# Designing an antibody Fv against a phosphoenolpyruvate protein kinase

The starting design is an antibody Fv that sits against a largely helical sequence, possibly a single domain, of phosphoenolpyruvate protein kinase from a Gammaproteobacteria bacterium.

Target: MNHYLKRWQYLEIACRPQVWRRAIKTALLVGTLLMLINQGDLLMRMQLDRKTVLKIILTYLVPYLVSTTSSVAAIVEHERLAD

Starting design: VH: QVQLQQSGADLVRPGASVKLSCTASGFTITDHYTHWVKQRPEQGLEWIGRIDAKDGETKYAPKFQDKATLTADTSSNTAYLQLSSLTSEDTAVYYCGRLTEHSSWGQGTTLTVSS VL: DIVMTQSQKLMSTSVGDRVSITCKASQIVEVFVAWYQQKPGQSPKPLIYLASFRHTGVPDRFTGSGSGTDFTLTINNVQSDDLADYFCLQYYELPFTFGAGTKLELK

Computed backbone of the complex, before any changes:
């Protein structure tokens, strides 16, 4: 499926401004909505323990990584089709 | 070493047709698109089209749709550009090659269309 | 068709200088820009693809930057061997289109 993707090309593409800016925007939008849906009552009560903080971190990290991977795959596919 | 060897310079009369060749070594033409580019001193570089030698699928710039025909022969690892109904506007250097990540260009073929 | 505009047709420089050659697309092309160097009587030599990735054998003094519509090829510490024509190419959508070129010459 994505046999043309090289590890070092992934990192170089992932660090491009258009990729990480989109990933940050996606993480902030999706992560905040999911965090409020899932952890909103704990935030209102100021009941944050280590597990809840870790869940909140993952709630932002996962959309970031999904956005990054999707953007990298699209760029690699376009380059392959132009090559 | 990657190399694209293009056919030699050609002098042809208006109205004729010509077929330019581009033979690849160091890679297989079915693994990449072969692109063709026209260069004239005052007009710069113009993309003509590309061919996927795997299935013969082609794409052309609209300007060249009725002028150029791209073909490929996988057994000889060679791509071809055929130009029809030649006019003085077709006098140019023609390049073949790969354009982006694996970019490599042939040495160019000078075509002169003269009465 | 996407027009790639290189506003400066001729740039004069001195050895050791830093030169920036610009290319502006008439539409957003994301990162799908390549740069080529061409010397008289030679075919174009690839320099940059995906706006910023150097081709094999291209010196580190050549850097590409930009995304969207505005792209720059920067040559640090210009050498006499760098005197040539420089073209951008967009490959975001068909037909692929080249800039008209920027000639770099020595003062």
């Amino acid at each position: 499926m994505n046999h043309y993707l090289k590890r070092w090309q992934y990192l170089e593409i992932a660090c491009r401004p258009q990729v990480w800016r989109r990933a940050i925007k996606t993480a902030l939008l999706v992560g905040t909505l999911l965090m409020l849906i899932n952890q909103g009552d704990l935030l209102m009560r100021m009941q944050l323990d280590r597990k809840t903080v870790l869940k909140i971190i993952l709630t932002y990290l996962v959309p970031y990584l999904v956005s990054t991977t999707s953007s990298v795959a699209a760029i690699v596919e376009h380059e392959r089709l132009a090559d | 070493q990657v190399q694209l060897q293009q056919s030699g310079a050609d002098l042809v009369r208006p109205g004729a047709s010509v077929k330019l060749s581009c033979t690849a070594s160091g890679f297989t033409i079915t693994d990449h698109y072969t692109h063709w580019v026209k260069q004239r001193p005052e007009q710069g570089l113009e993309w003509i089209g590309r061919i996927d030698a795997k299935d013969g699928e082609t794409k052309y710039a609209p300007k060249f749709q009725d002028k150029a025909t791209l073909t490929a022969d996988t057994s000889s690892n060679t791509a071809y550009l055929q130009l029809s109904s030649l006019t003085s506007e077709d006098t140019a250097v023609y390049y073949c090659g790969r354009l982006t990540e694996h970019s490599s260009w042939g040495q160019g073929t000078t075509l002169t269309v003269s009465s | 068709d996407i027009v790639m505009t290189q506003s400066q047709k001729l740039m004069s420089t001195s050895v050791g200088d830093r030169v920036s050659i610009t290319c502006k697309a008439s539409q957003i092309v994301e990162v799908f820009v390549a740069w080529y160097q061409q010397k008289p009587g030679q075919s174009p030599k690839p320099l940059i693809y995906l706006a910023s990735f150097r081709h094999t054998g291209v010196p580190d003094r050549f850097t590409g930057s930009g995304s969207g519509t505005d792209f720059t090829l920067t040559i640090n510490n210009v050498q006499s061997d760098d005197l040539a024509d420089y073209f951008c190419l967009q490959y975001y959508e068909l037909p692929f289109t080249f800039g008209a070129g920027t000639k770099l010459e020595l003062k």

Numbering is sequential along each chain, with no antibody scheme. The heavy-chain loops gather around target Glu79 and the C-terminal Leu81, Ala82 and Asp83. The light-chain loops lie along target Ile75, His78, Glu79 and Ala82, while CDR-L2 also reaches Glu12, Ile13 and Arg16.

Every structure and outcome here is a computed prediction, and no binding measurements are involved. Each trial is compared with the parent, the best design up to that point.

## 1. Light-chain Tyr49Lys

Light-chain Tyr49, a framework residue beside CDR-L2, grazes target Gln9 and Glu79. With lysine there, the design underperforms in silico and cannot be placed reliably on the target. Lysine might seem a natural partner for Glu79, but the aromatic ring may be needed to support the neighboring loop.

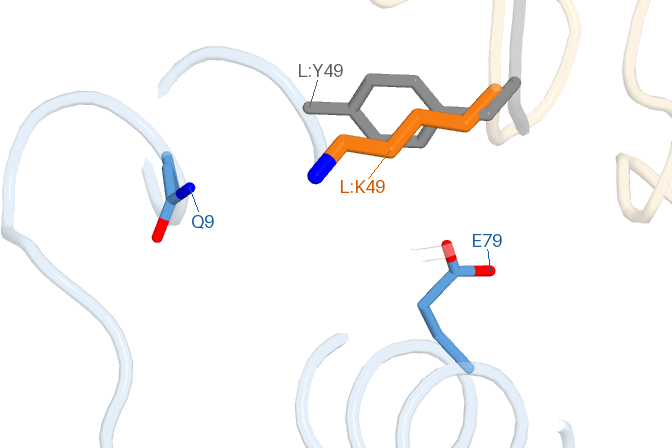
Light-chain Tyr49Lys near target Gln9 and Glu79, with the old side chain in gray, the new one in orange and target residues in blue. Each close-up shows one of several predicted models, with close polar atoms joined by dashes; the text goes by what most predictions agree on, which may be fewer bonds.

## 2. Light-chain Tyr91Trp and Phe96Trp

Both substitutions lie in CDR-L3. Light-chain Tyr91 hydrogen-bonds to target Glu79, bonds to His78 through its backbone, and rests against Glu79 and Ala82. Light-chain Phe96 also meets Ala82. The pair is inferior by the score, and no dependable pose emerges. Two larger rings may crowd the helix, though their effects cannot be separated.

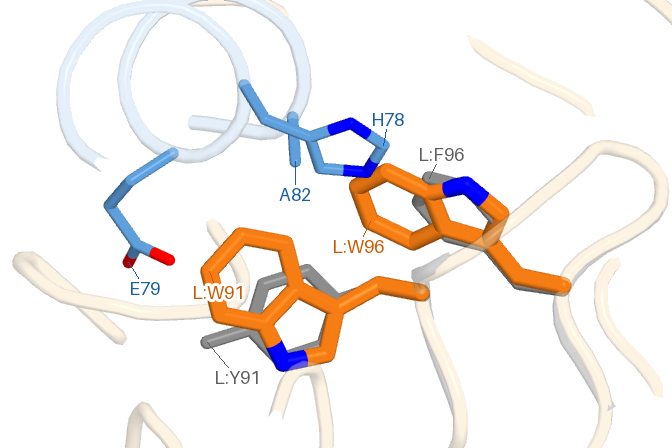
Light-chain Tyr91Trp and Phe96Trp laid onto the parent's pose, with target His78, Glu79 and Ala82.

## 3. Light-chain Ser52Ala

In CDR-L2, light-chain Ser52 forms a hydrogen bond with target Arg16. The alanine variant outperforms the parent in silico and takes its place. Ala52 only brushes target Glu12 and Arg16, so the serine's bond appears dispensable. The contacts do not explain the gain itself.

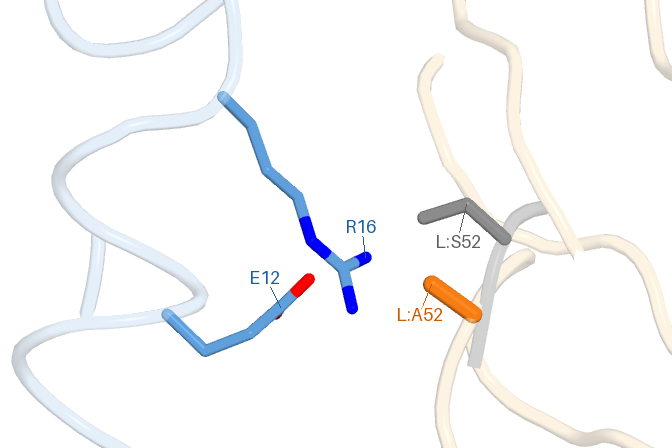
Light-chain Ser52Ala with target Glu12 and Arg16.

## 4. Light-chain Ala51Asn

Light-chain Ala51, also in CDR-L2, makes marginal contact with target Arg16. Asparagine is inferior by the score. It engages Arg16 no more closely, and light-chain Leu50 loses contact with target Ile75. A larger polar side chain may disturb this tight turn.

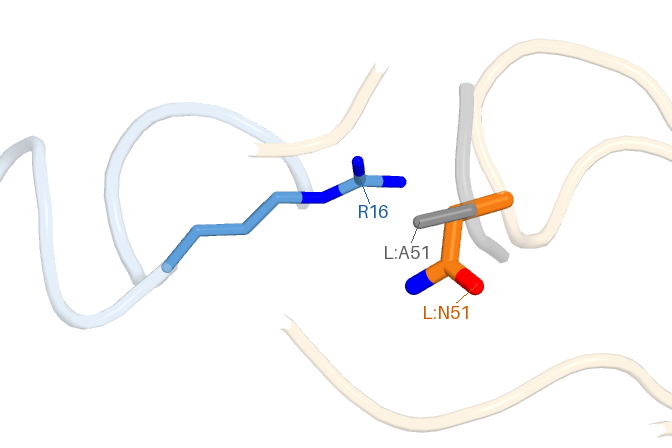
Light-chain Ala51Asn with target Arg16.

## 5. Light-chain Phe96His

Light-chain Phe96 offers a nonpolar face to target Ala82. The histidine variant underperforms in silico. His96 has no consistent target contact, and light-chain Leu50 leaves target Ile75, although heavy-chain His32 gains a hydrogen bond to target Asp83 and heavy-chain Tyr33 reaches Ala82. Phenylalanine probably fits this spot near the junction of the two antibody chains better than a polar ring.

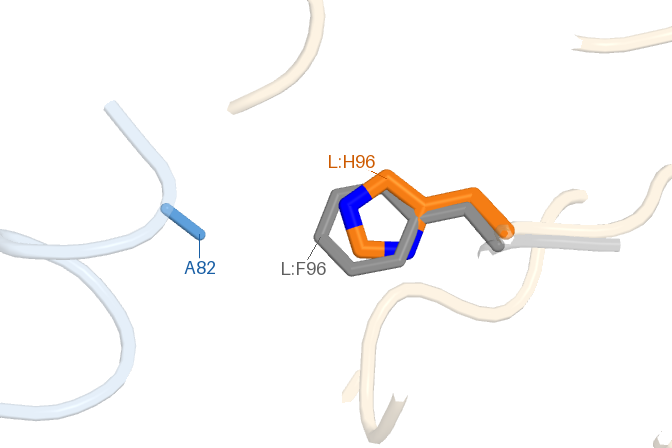
Light-chain Phe96His with target Ala82.

## 6. Light-chain Leu50Val

Light-chain Leu50 in CDR-L2 lies against target Ile75 and Glu79, and its backbone hydrogen-bonds to Arg16. By the score, valine is inferior. It keeps the Arg16 and Glu79 contacts but misses Ile75, and light-chain Phe96 parts from target Ala82. The shorter branch seems to fill the space less well.

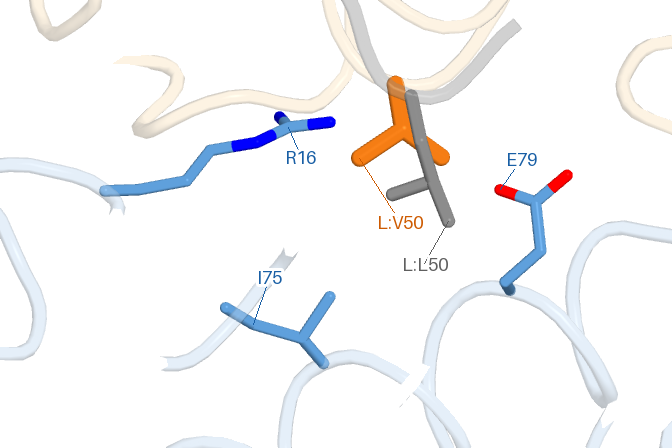
Light-chain Leu50Val with target Arg16, Ile75 and Glu79.

## 7. Light-chain Tyr91Trp and Tyr92Ile

These CDR-L3 neighbors both make backbone hydrogen bonds to target His78, and light-chain Tyr91 also engages Glu79 and Ala82. The variant is far inferior by the score, with no trustworthy placement on the target. Tryptophan lacks the hydroxyl that probably holds Glu79, but isoleucine could also distort the loop.

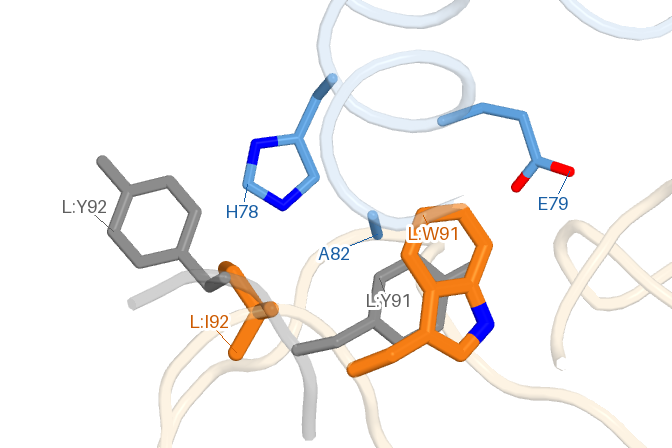
Light-chain Tyr91Trp and Tyr92Ile with target His78, Glu79 and Ala82.

## 8. Light-chain Ala51Asp and Tyr91Val

Light-chain Ala51 skims target Arg16, while light-chain Tyr91 spans His78, Glu79 and Ala82. Together, the substitutions underperform in silico.

Asp51 forms no salt bridge with Arg16. Val91 retains His78 and Ala82 but loses Glu79. Heavy-chain Glu101 also releases Glu79, which heavy-chain Thr100 and light-chain Phe32 now press against. The missing tyrosine hydrogen bond is a plausible cause, though the aspartate may contribute.

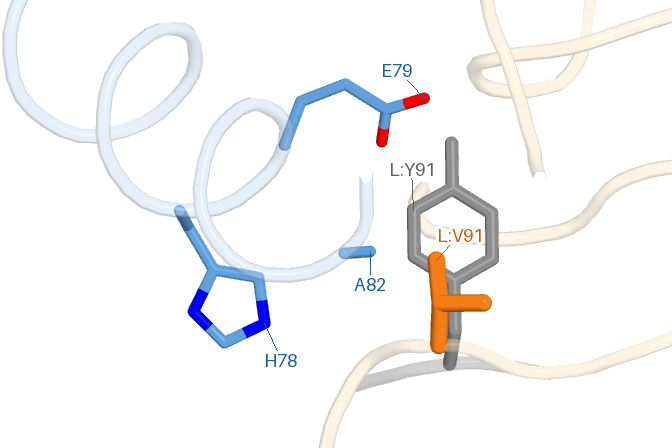
Light-chain Tyr91Val with target His78, Glu79 and Ala82.

## 9. Light-chain Phe32Tyr

Light-chain Phe32 in CDR-L1 covers target Ile75 and His78. Adding a hydroxyl gives a design that is inferior by the score. Tyr32 touches the same residues, so the contacts offer no explanation. The hydroxyl may lose water without finding a partner.

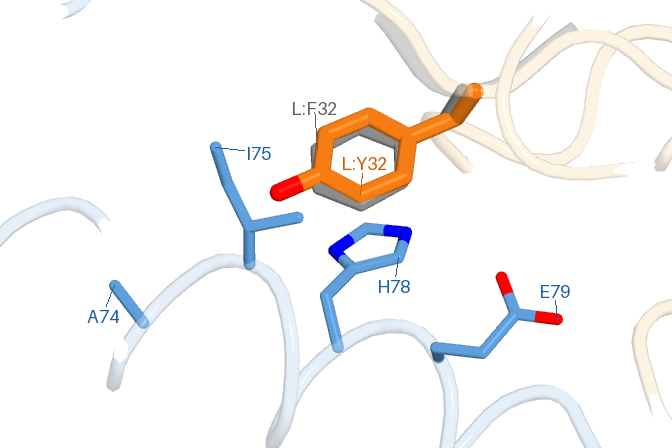
Light-chain Phe32Tyr with target Ala74, Ile75, His78 and Glu79.

## 10. Light-chain Glu30Lys

In CDR-L1, light-chain Glu30 lies against target Gln18 and hydrogen-bonds to it. The charge reversal underperforms in silico.

Lys30 hardly reaches Gln18, suggesting that a carboxylate suits this amide better. Gains elsewhere do not compensate: heavy-chain His32 bonds to target Asp83, light-chain Tyr49 bonds to target Gln9, and light-chain Tyr92 settles against target His78.

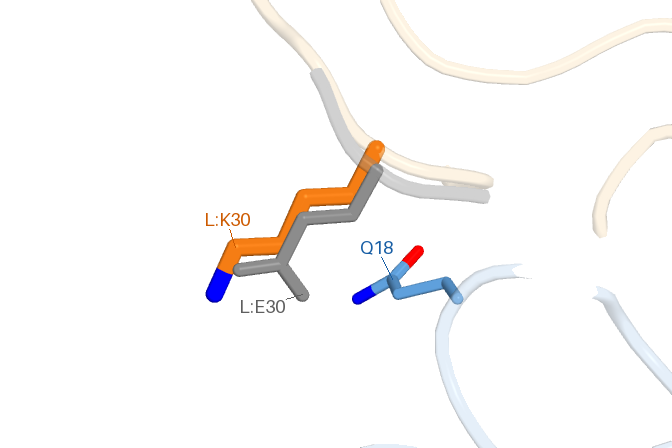
Light-chain Glu30Lys with target Gln18.

## 11. Light-chain Val31Thr and Phe32Leu

Light-chain Val31 and Phe32 both contact target Ile75, and Phe32 extends to His78. This variant underperforms by a wide margin in silico, and its pose is uncertain. Threonine adds polarity and leucine removes a flat ring, so either could weaken the hydrophobic cover over Ile75.

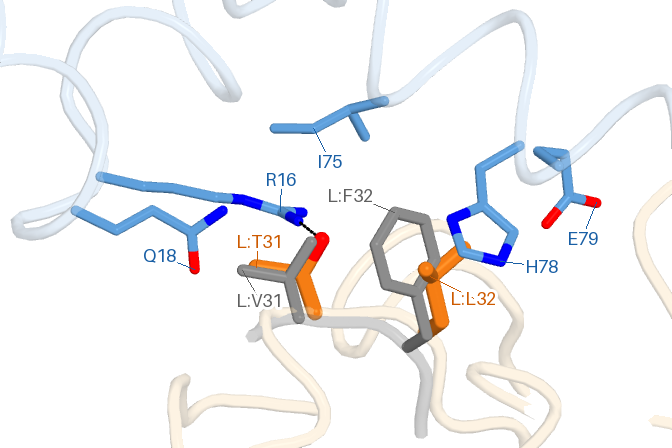
Light-chain Val31Thr and Phe32Leu with target Arg16, Gln18, Ile75, His78 and Glu79.

## 12. Heavy-chain Tyr33Lys and Glu101Asn

Heavy-chain Tyr33 in CDR-H1 rests on target Leu81 and Asp83 and shares a backbone hydrogen bond with Asp83. Heavy-chain Glu101 in CDR-H3 touches target Glu79 and bonds to it through its own backbone, with its negative charge close to both Glu79 and Asp83. The pair is far superior by the score and becomes the parent.

Lys33 hydrogen-bonds to the target Leu81 backbone. Asn101 keeps the Glu79 contacts and adds packing and a hydrogen bond with target Tyr4. Heavy-chain His32 now bonds to target Asp83, and light-chain Tyr49 to target Gln9. Light-chain Leu50 and Phe96 lose their contacts with target Ile75 and Ala82, respectively, so neither contact is essential.

Removing a negative charge and adding a positive one probably suits the target's acidic C-terminus. Neither substitution is tested alone, so the credit is shared.

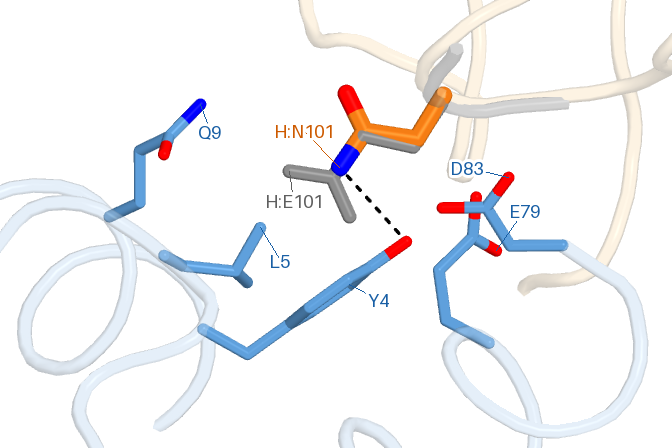
Heavy-chain Glu101Asn with target Tyr4, Leu5, Gln9, Glu79 and Asp83.

## 13. Light-chain Val31Phe and Leu50Phe

Light-chain Val31 touches target Ile75, while light-chain Leu50 meets Glu79 and keeps its backbone bond to Arg16. The double phenylalanine variant is far inferior by the score and yields no credible pose. There may be too little room for one or both rings.

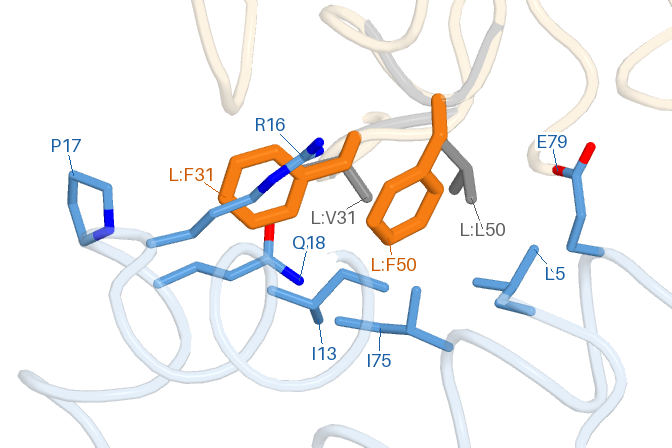
Light-chain Val31Phe and Leu50Phe laid onto the parent's pose, with target Leu5, Ile13, Arg16, Pro17, Gln18, Ile75 and Glu79.

## 14. Light-chain Leu50His

Here light-chain Leu50, with its contacts to target Arg16 and Glu79, changes alone. Histidine underperforms heavily in silico, and the complex cannot be modelled with confidence. Taken with the valine and phenylalanine variants, this suggests a site that needs leucine's particular length and nonpolar, branched shape.

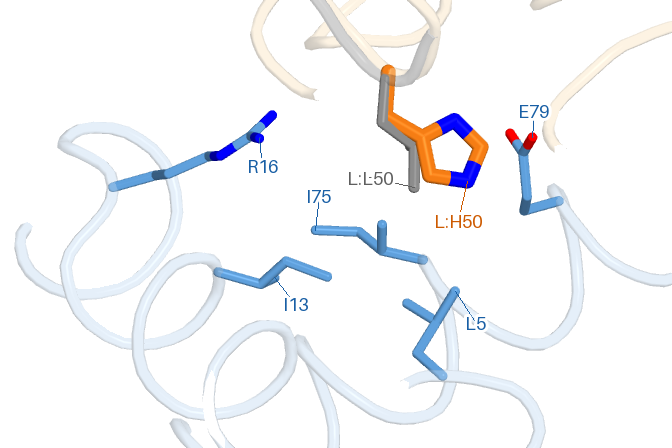
Light-chain Leu50His laid onto the parent's pose, with target Leu5, Ile13, Arg16, Ile75 and Glu79.

## 15. Light-chain Tyr91Pro

Light-chain Tyr91 still hydrogen-bonds to target His78 and Glu79 and lies against Glu79 and Ala82. Proline proves inferior by the score.

Pro91 only grazes His78 and Ala82. Heavy-chain Thr100 and light-chain Phe32 close in on Glu79, while heavy-chain Asn101 stops packing against it. Losing the tyrosine's reach and hydrogen bonds probably accounts for the result, and proline may also constrain the loop.

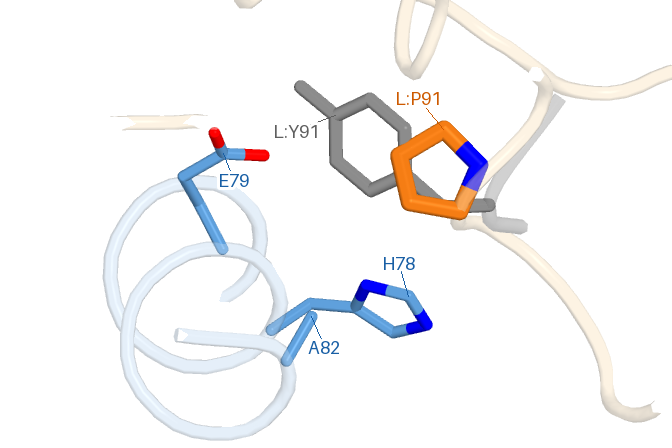
Light-chain Tyr91Pro with target His78, Glu79 and Ala82.

## The final design and what the target wants

The best design, from trial 12, carries light-chain Ser52Ala and heavy-chain Tyr33Lys and Glu101Asn. It is far superior to the start by the score, and its predicted interface has moderate confidence.

Final design: VH: QVQLQQSGADLVRPGASVKLSCTASGFTITDHKTHWVKQRPEQGLEWIGRIDAKDGETKYAPKFQDKATLTADTSSNTAYLQLSSLTSEDTAVYYCGRLTNHSSWGQGTTLTVSS VL: DIVMTQSQKLMSTSVGDRVSITCKASQIVEVFVAWYQQKPGQSPKPLIYLAAFRHTGVPDRFTGSGSGTDFTLTINNVQSDDLADYFCLQYYELPFTFGAGTKLELK

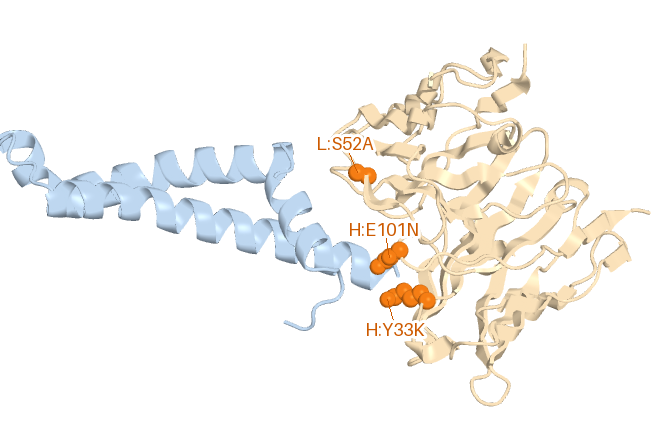
The whole final complex, with the target in pale blue, the binder in pale orange and side chains that differ from the start as orange spheres.

Around the target's acidic C-terminus, the predictions favor hydrogen-bonding side chains without negative charge. Heavy-chain Lys33 and Asn101 are favored as a pair. They work alongside heavy-chain His32 and His102 at target Asp83, His35 at the Ala82 backbone and Thr100 at Glu79, positions that are not varied here.

Along the helix, the predictions favor light-chain Tyr91 for target His78, Glu79 and Ala82, with nonpolar Val31 and Phe32 over Ile75 and Leu50 against Glu79. Toward the target's N-terminus, they favor light-chain Glu30 for Gln18, Tyr49 for Gln9, and small alanines at 51 and 52 near Arg16. The untested light-chain Phe53 covers target Trp8, Gln9, Glu12 and Ile13.

The changes the predictions disfavor are bulkier rings in the light-chain contact loops, added polarity at light-chain 32, 50, 51 or 96, lysine at light-chain 30 or 49, and shortening light-chain Leu50 or Tyr91.